# Fitting a minibinder to a KfrA DNA-binding domain

How can a small helical protein grip a surface that is partly oily and partly charged? The site on our target, a KfrA N-terminal DNA-binding domain-containing protein from Methylophaga sp., mixes leucines and an aromatic ring with charged and polar groups. A binder has to cover the hydrocarbon without stranding polar atoms that give up their water.

Target sequence: MHVSNKSTRGSTLTQSTFNQCVDDMTAHHITPTLLNIRQQIGGSQDTLSKFLEHWKKQHPLQDNPFP

Starting binder, 94 residues: PSIAEEYKAKLDELKKNPEAAAKGIIKLEKYMVDYLEANMDKVSDDEKKRIIALMEDSSEFSDKLMFYYPEIRGEANKIGDKFFDVLMKLKASQ

Backbone model:
């Protein structure tokens, strides 16, 4: 049996870290924008936008955010 | 007109036509970044508060545009780091 875990160190971000941040914000009724998320967990715009895209594919939007 | 008034007017115009807004939002954000990089120490505290509110509003709008128009993500991401940096500096300067 292999013990293999992803590890996060310092400024290294993972999809799991991102998802936890979004879940925490949602629980507190804070809109999870890239600006809000970056203020909490850091990271580059490119890295965070990729995580947000993956998150949105796993959580389809209920409503169209544009008229 | 002040920089805040100009930004607000352009943002409001873009919100009326999201399809056209996808490229326009990046130009608008770049304009504010360039202005702040050159002029931050000359902006009054009252104007800083107005600019912060507008940048936060446009950032939320830009997130929505990137979802519906993924073709802009590359250019949006290029300006996004600078946009974030100047916004944080502006907030810290109050």

All structures and changes in binding here come from computation, and none is measured. The binder faces the target mainly with helices 3 and 4. Each candidate carries edits to the incumbent, the best design so far, and is compared with it.

## 1. Tyr68 to Glu and Phe84 to Met

What happens when both interface helices give up an aromatic ring?

Prediction: The modelled interface deteriorates sharply. In the incumbent, Tyr68 rests on target Pro65 and Phe66, while Phe84 covers target Leu35, Arg38 and Gln39. The candidate has no reliable placement. Charged glutamate and flexible methionine may be poor substitutes for flat rings, but their effects cannot be separated.

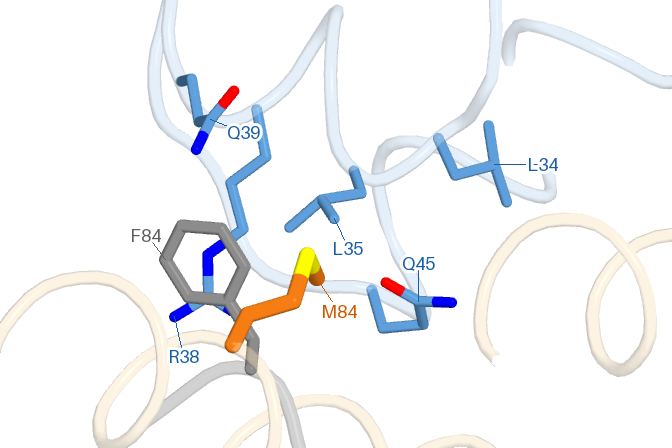
Phe84 to Met near target Leu35, Arg38 and Gln39, with the old side chain gray, the new one orange and target residues blue. The close-ups each come from a single predicted structure, whose polar contacts are dashed; a bond that most other predictions lack is treated as absent in the text.

## 2. Asp45 to Ser and Asp46 to Ala

Does it matter if binder helix 3 sheds two negative charges?

Prediction: Predicted affinity increases, and this candidate becomes the incumbent. Neither position steadily touches the target, before or after. Binder Asp81 gains packing against target Gln45, while binder Asn77 loses its hydrogen bond to the target's Asp46. Relief of charge repulsion might help, though the contacts offer no clear explanation.

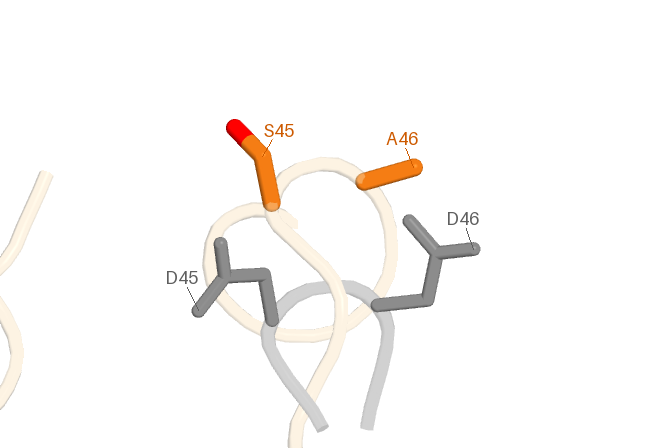
Asp45 to Ser and Asp46 to Ala, with no target residue near enough to draw.

## 3. Asp63 to Glu and Asn77 to Glu

How does a new glutamate on each interface helix fare?

Prediction: The candidate is far less likely to bind, by the model. Binder Glu63 keeps the hydrogen bond to the backbone of target Leu34 and adds one to that of Leu35. Binder Glu77, however, loses asparagine's bond to target Ser49 and sits near the target's negative Asp46. The binder shifts, and repulsion plausibly contributes.

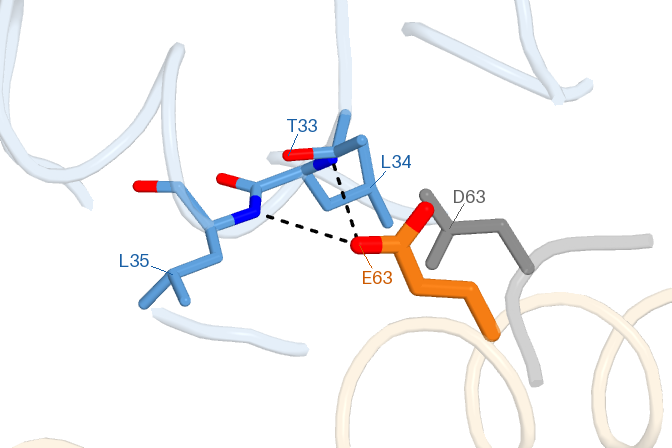
Asp63 to Glu beside target Thr33, Leu34 and Leu35.

## 4. Arg73 to Tyr and Phe84 to Leu

What if helix 4 gains a ring in one place and loses one in another?

Prediction: These edits are predicted to destabilize the complex severely. Tyrosine cannot reproduce Arg73's salt bridge to target Glu53, and leucine offers less surface than Phe84 to target Leu35, Arg38 and Gln39. No dependable pose emerges, and either edit could be responsible.

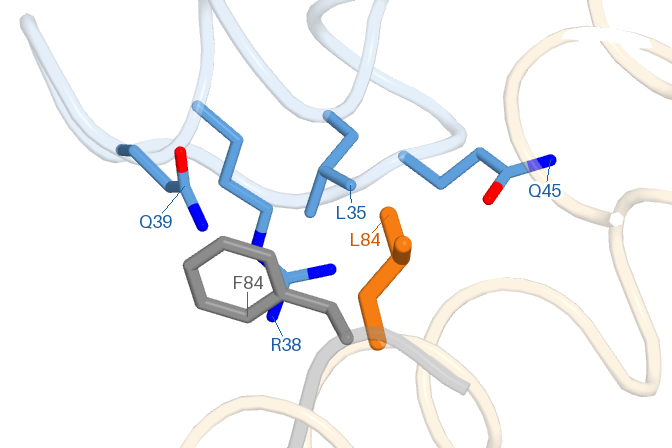
Phe84 to Leu near target Leu35, Arg38 and Gln39.

## 5. Glu60 to Lys

What does reversing a charge on helix 3 do?

Prediction: The candidate scores below the incumbent. Glu60 lies against target Thr31 and Thr33; lysine keeps Thr33 but trades Thr31 for Pro67. Binder Tyr68 also loses target Pro65. No salt bridge is involved, so disturbed packing may matter as much as charge.

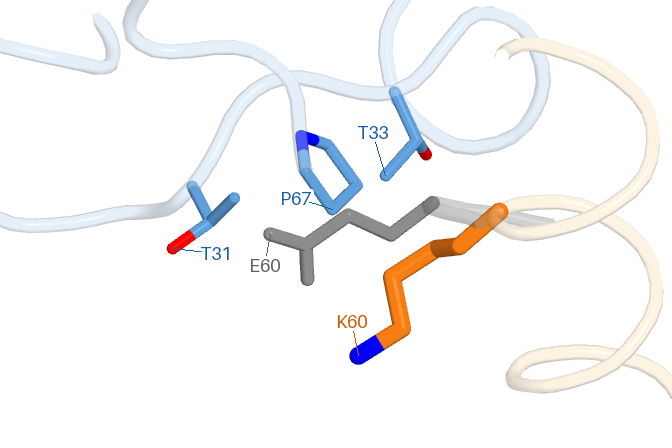
Glu60 to Lys with target Thr31, Thr33 and Pro67.

## 6. Leu87 to Ile

Can moving a methyl branch on helix 4 make a difference?

Prediction: The modelled interface improves, so Ile87 is carried forward. Both isomers touch target Leu35. The gains appear elsewhere: binder Phe67 picks up target Glu53 and Lys57, and binder Tyr69 meets target Phe66. The new shape may let the binder settle differently.

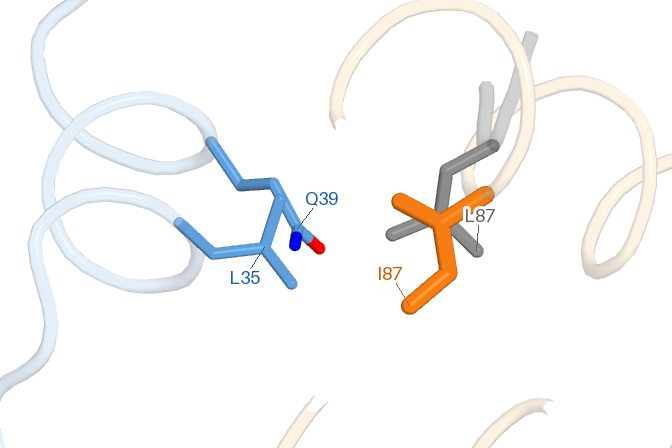
Leu87 to Ile beside target Leu35 and Gln39.

## 7. Ser59 to Ala

What is this hydroxyl on helix 3 worth?

Prediction: Predicted affinity is essentially unchanged, and the incumbent stays. Alanine sits against target Leu35 just as serine does, suggesting that either small side chain serves in this setting.

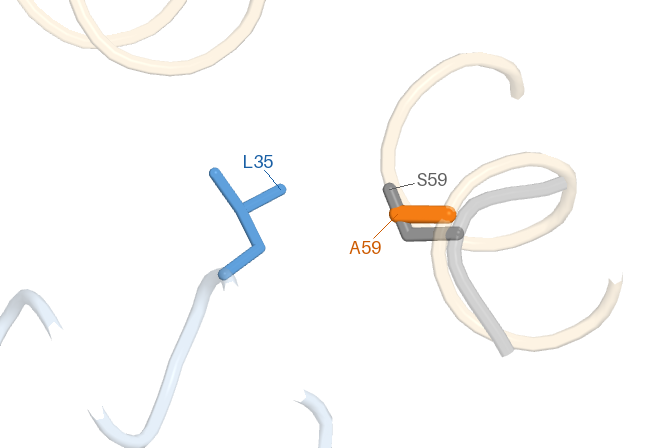
Ser59 to Ala next to target Leu35.

## 8. Tyr69 to Phe and Phe84 to Asp

What follows when a loop loses a hydroxyl and helix 4 swaps a ring for an acid?

Prediction: The candidate scores far below the incumbent. Asp84 forms a salt bridge with target Arg38 and still touches Leu35, but gives up Gln39. Phe69 lacks tyrosine's contact with target Phe66, and the binder moves. The new ion pair apparently cannot repay the combined losses.

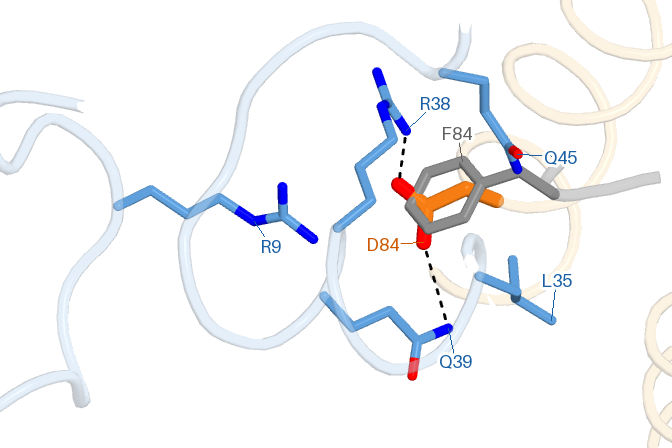
Phe84 to Asp among target Leu35, Arg38 and Gln39.

## 9. Ile25 to Leu

How does an isomer swap play out on helix 2?

Prediction: The candidate scores about level with the incumbent and is set aside. Neither side chain makes a lasting target contact, and their similar size and hydrophobicity probably make them interchangeable within the binder.

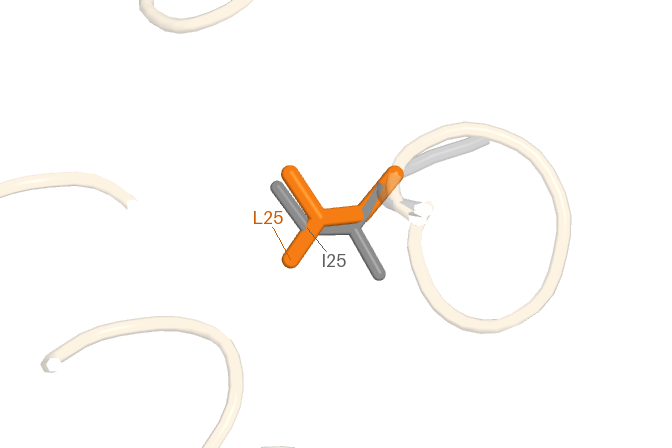
Ile25 to Leu, with no target residue within drawing range.

## 10. Phe67 to Leu

What if this ring on helix 3 becomes aliphatic?

Prediction: The modelled interface holds about steady, and the incumbent remains. Phenylalanine lies along target Glu53, Lys56 and Lys57; leucine keeps Lys56 and finds Leu52 instead of the others. Lysine has a long hydrocarbon stem, so a nonpolar partner may suffice.

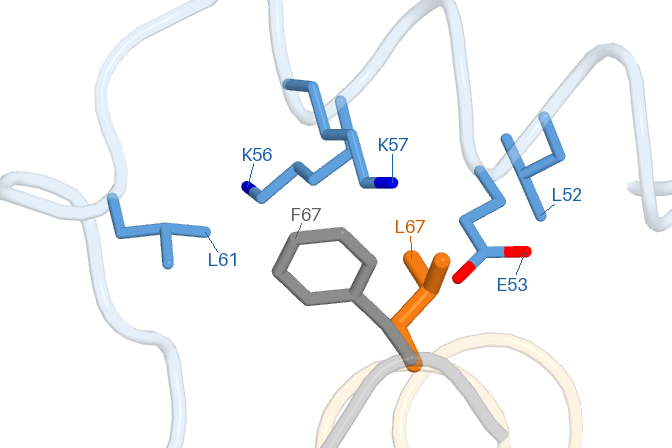
Phe67 to Leu with target Leu52, Glu53, Lys56 and Lys57.

## 11. Asp63 to Trp

How does a large ring compare with a short acid on helix 3?

Prediction: Predicted affinity decreases steeply. Tryptophan still contacts target Leu34 and Leu52, but aspartate's hydrogen bond to the Leu34 backbone disappears. Binder Glu60, Phe67 and Tyr69 also lose contacts. Extra hydrophobic surface seems a poor exchange for a well-placed polar group.

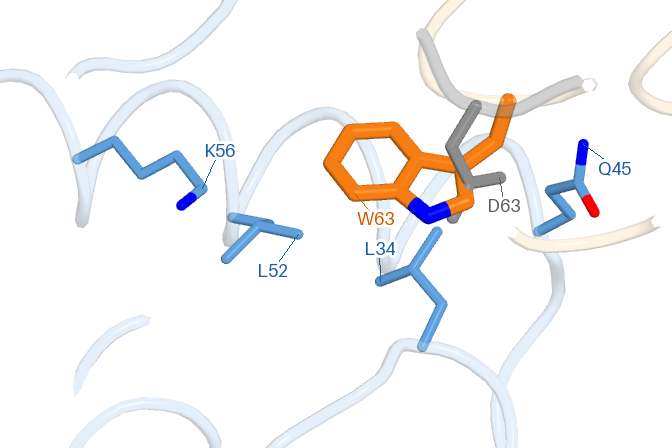
Asp63 to Trp near target Leu34 and Leu52, with the old binder overlaid on the new pose.

## 12. Phe84 to Pro

What does a different kind of ring do in helix 4?

Prediction: By the model, binding becomes much less likely. Phe84 spans target Leu35, Arg38 and Gln39, whereas the proline candidate finds no convincing pose. Proline removes the aromatic face and also lacks the backbone NH that helices rely on, so the damage may involve both packing and fold.

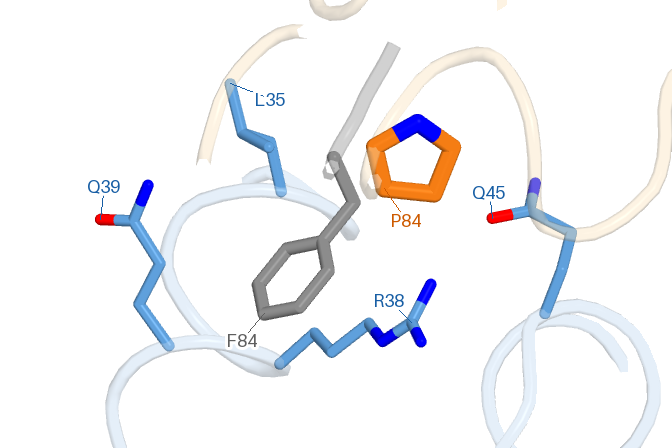
Phe84 to Pro near target Leu35, Arg38 and Gln39.

## 13. Asp63 to Glu

What does one extra methylene do on its own?

Prediction: The edit is predicted to destabilize the complex. Glutamate preserves the hydrogen bond to target Leu34's backbone but loses Leu52, and binder Phe67 slips off target Glu53 and Lys57. With the charge unchanged, length appears to matter.

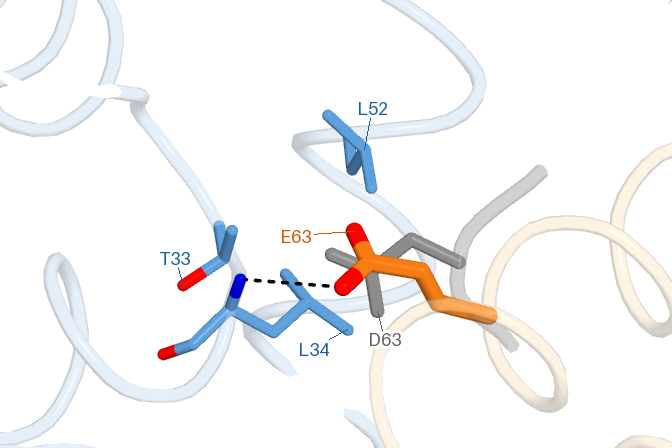
Asp63 to Glu beside target Thr33, Leu34 and Leu52.

## 14. Asp63 to Ala and Tyr68 to Gln

How does helix 3 respond to two smaller side chains?

Prediction: The modelled interface deteriorates. Alanine only grazes target Leu34, without aspartate's hydrogen bond. Glutamine retains none of Tyr68's steady packing on target Asn64, Pro65 and Phe66. The binder repositions, and both losses may contribute.

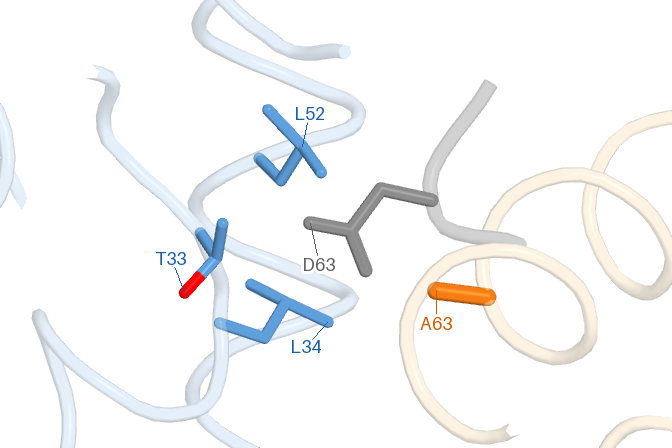
Asp63 to Ala near target Thr33, Leu34 and Leu52.

## 15. Pro18 to Leu and Asp81 to Ala

What comes of a leucine in a loop and an alanine on helix 4?

Prediction: Predicted affinity decreases greatly. In the incumbent, Pro18 touches target Phe66, while Asp81 pairs with target Arg38 and hydrogen-bonds to the backbone of Gln45. The candidate has no trustworthy pose. Alanine can supply neither polar interaction, a plausible cause, though the loop edit may also matter.

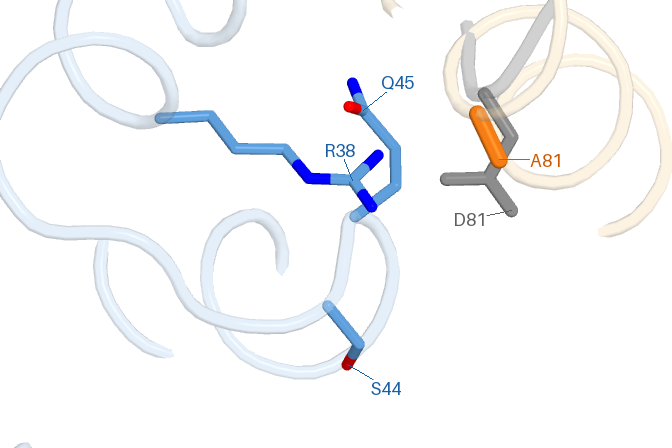
Asp81 to Ala by target Arg38, Ser44 and Gln45.

## 16. Ile87 to Ala

What happens when this helix 4 side chain shrinks to a methyl group?

Prediction: The edit is predicted to stabilize the complex, and the candidate becomes the incumbent. Alanine only brushes target Leu35, where isoleucine rests against it, but binder Ser59 gains a hydrogen bond to the Leu35 backbone. Both replacements at 87 bring contacts elsewhere, suggesting that this position influences how the binder seats itself.

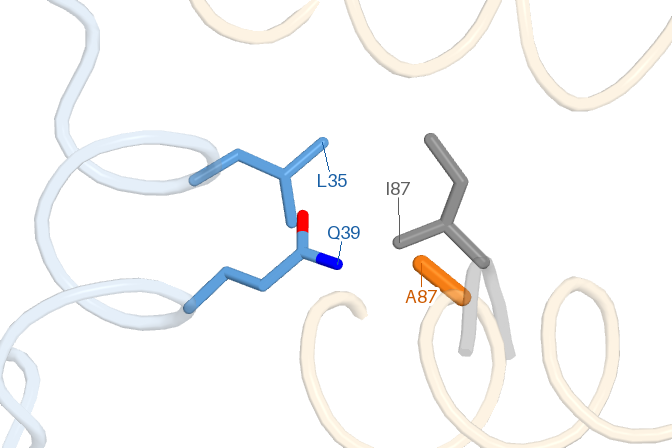
Ile87 to Ala beside target Leu35 and Gln39.

## What does this target want?

The best design is candidate 16, which carries Asp45 to Ser, Asp46 to Ala and, by way of isoleucine, Leu87 to Ala. It scores far above the start, with a confidently predicted interface.

Final sequence: PSIAEEYKAKLDELKKNPEAAAKGIIKLEKYMVDYLEANMDKVSSAEKKRIIALMEDSSEFSDKLMFYYPEIRGEANKIGDKFFDVAMKLKASQ

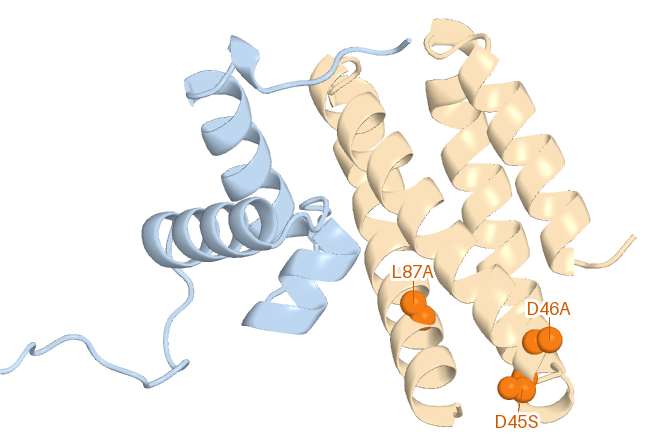
The final complex, target pale blue and binder pale orange, with side chains that differ from the start as orange spheres.

On binder helix 3, the predictions favor a short acid at 63 to meet target Leu34's backbone, and glutamate over lysine at 60. Position 59 accepts serine or alanine, though the final hydrogen bond there involves serine, and 67 accepts phenylalanine or leucine. Tyr68, Tyr69 and Pro18 help enclose target Phe66.

On helix 4, they favor keeping Phe84 over target Leu35, Arg38 and Gln39, with little bulk at 87. They also favor Arg73 opposite target Glu53, neutral Asn77 by target Ser49, and Asp81 opposite target Arg38. Evidence for those three, the tyrosines and Pro18 comes only from paired edits, as does the preference for neutral residues at binder positions 45 and 46.

The predictions argue against lengthening or enlarging the side chain at 63 and against proline at 84. More tentatively, they discourage any other replacement of Phe84, or an acid near the target's Asp46.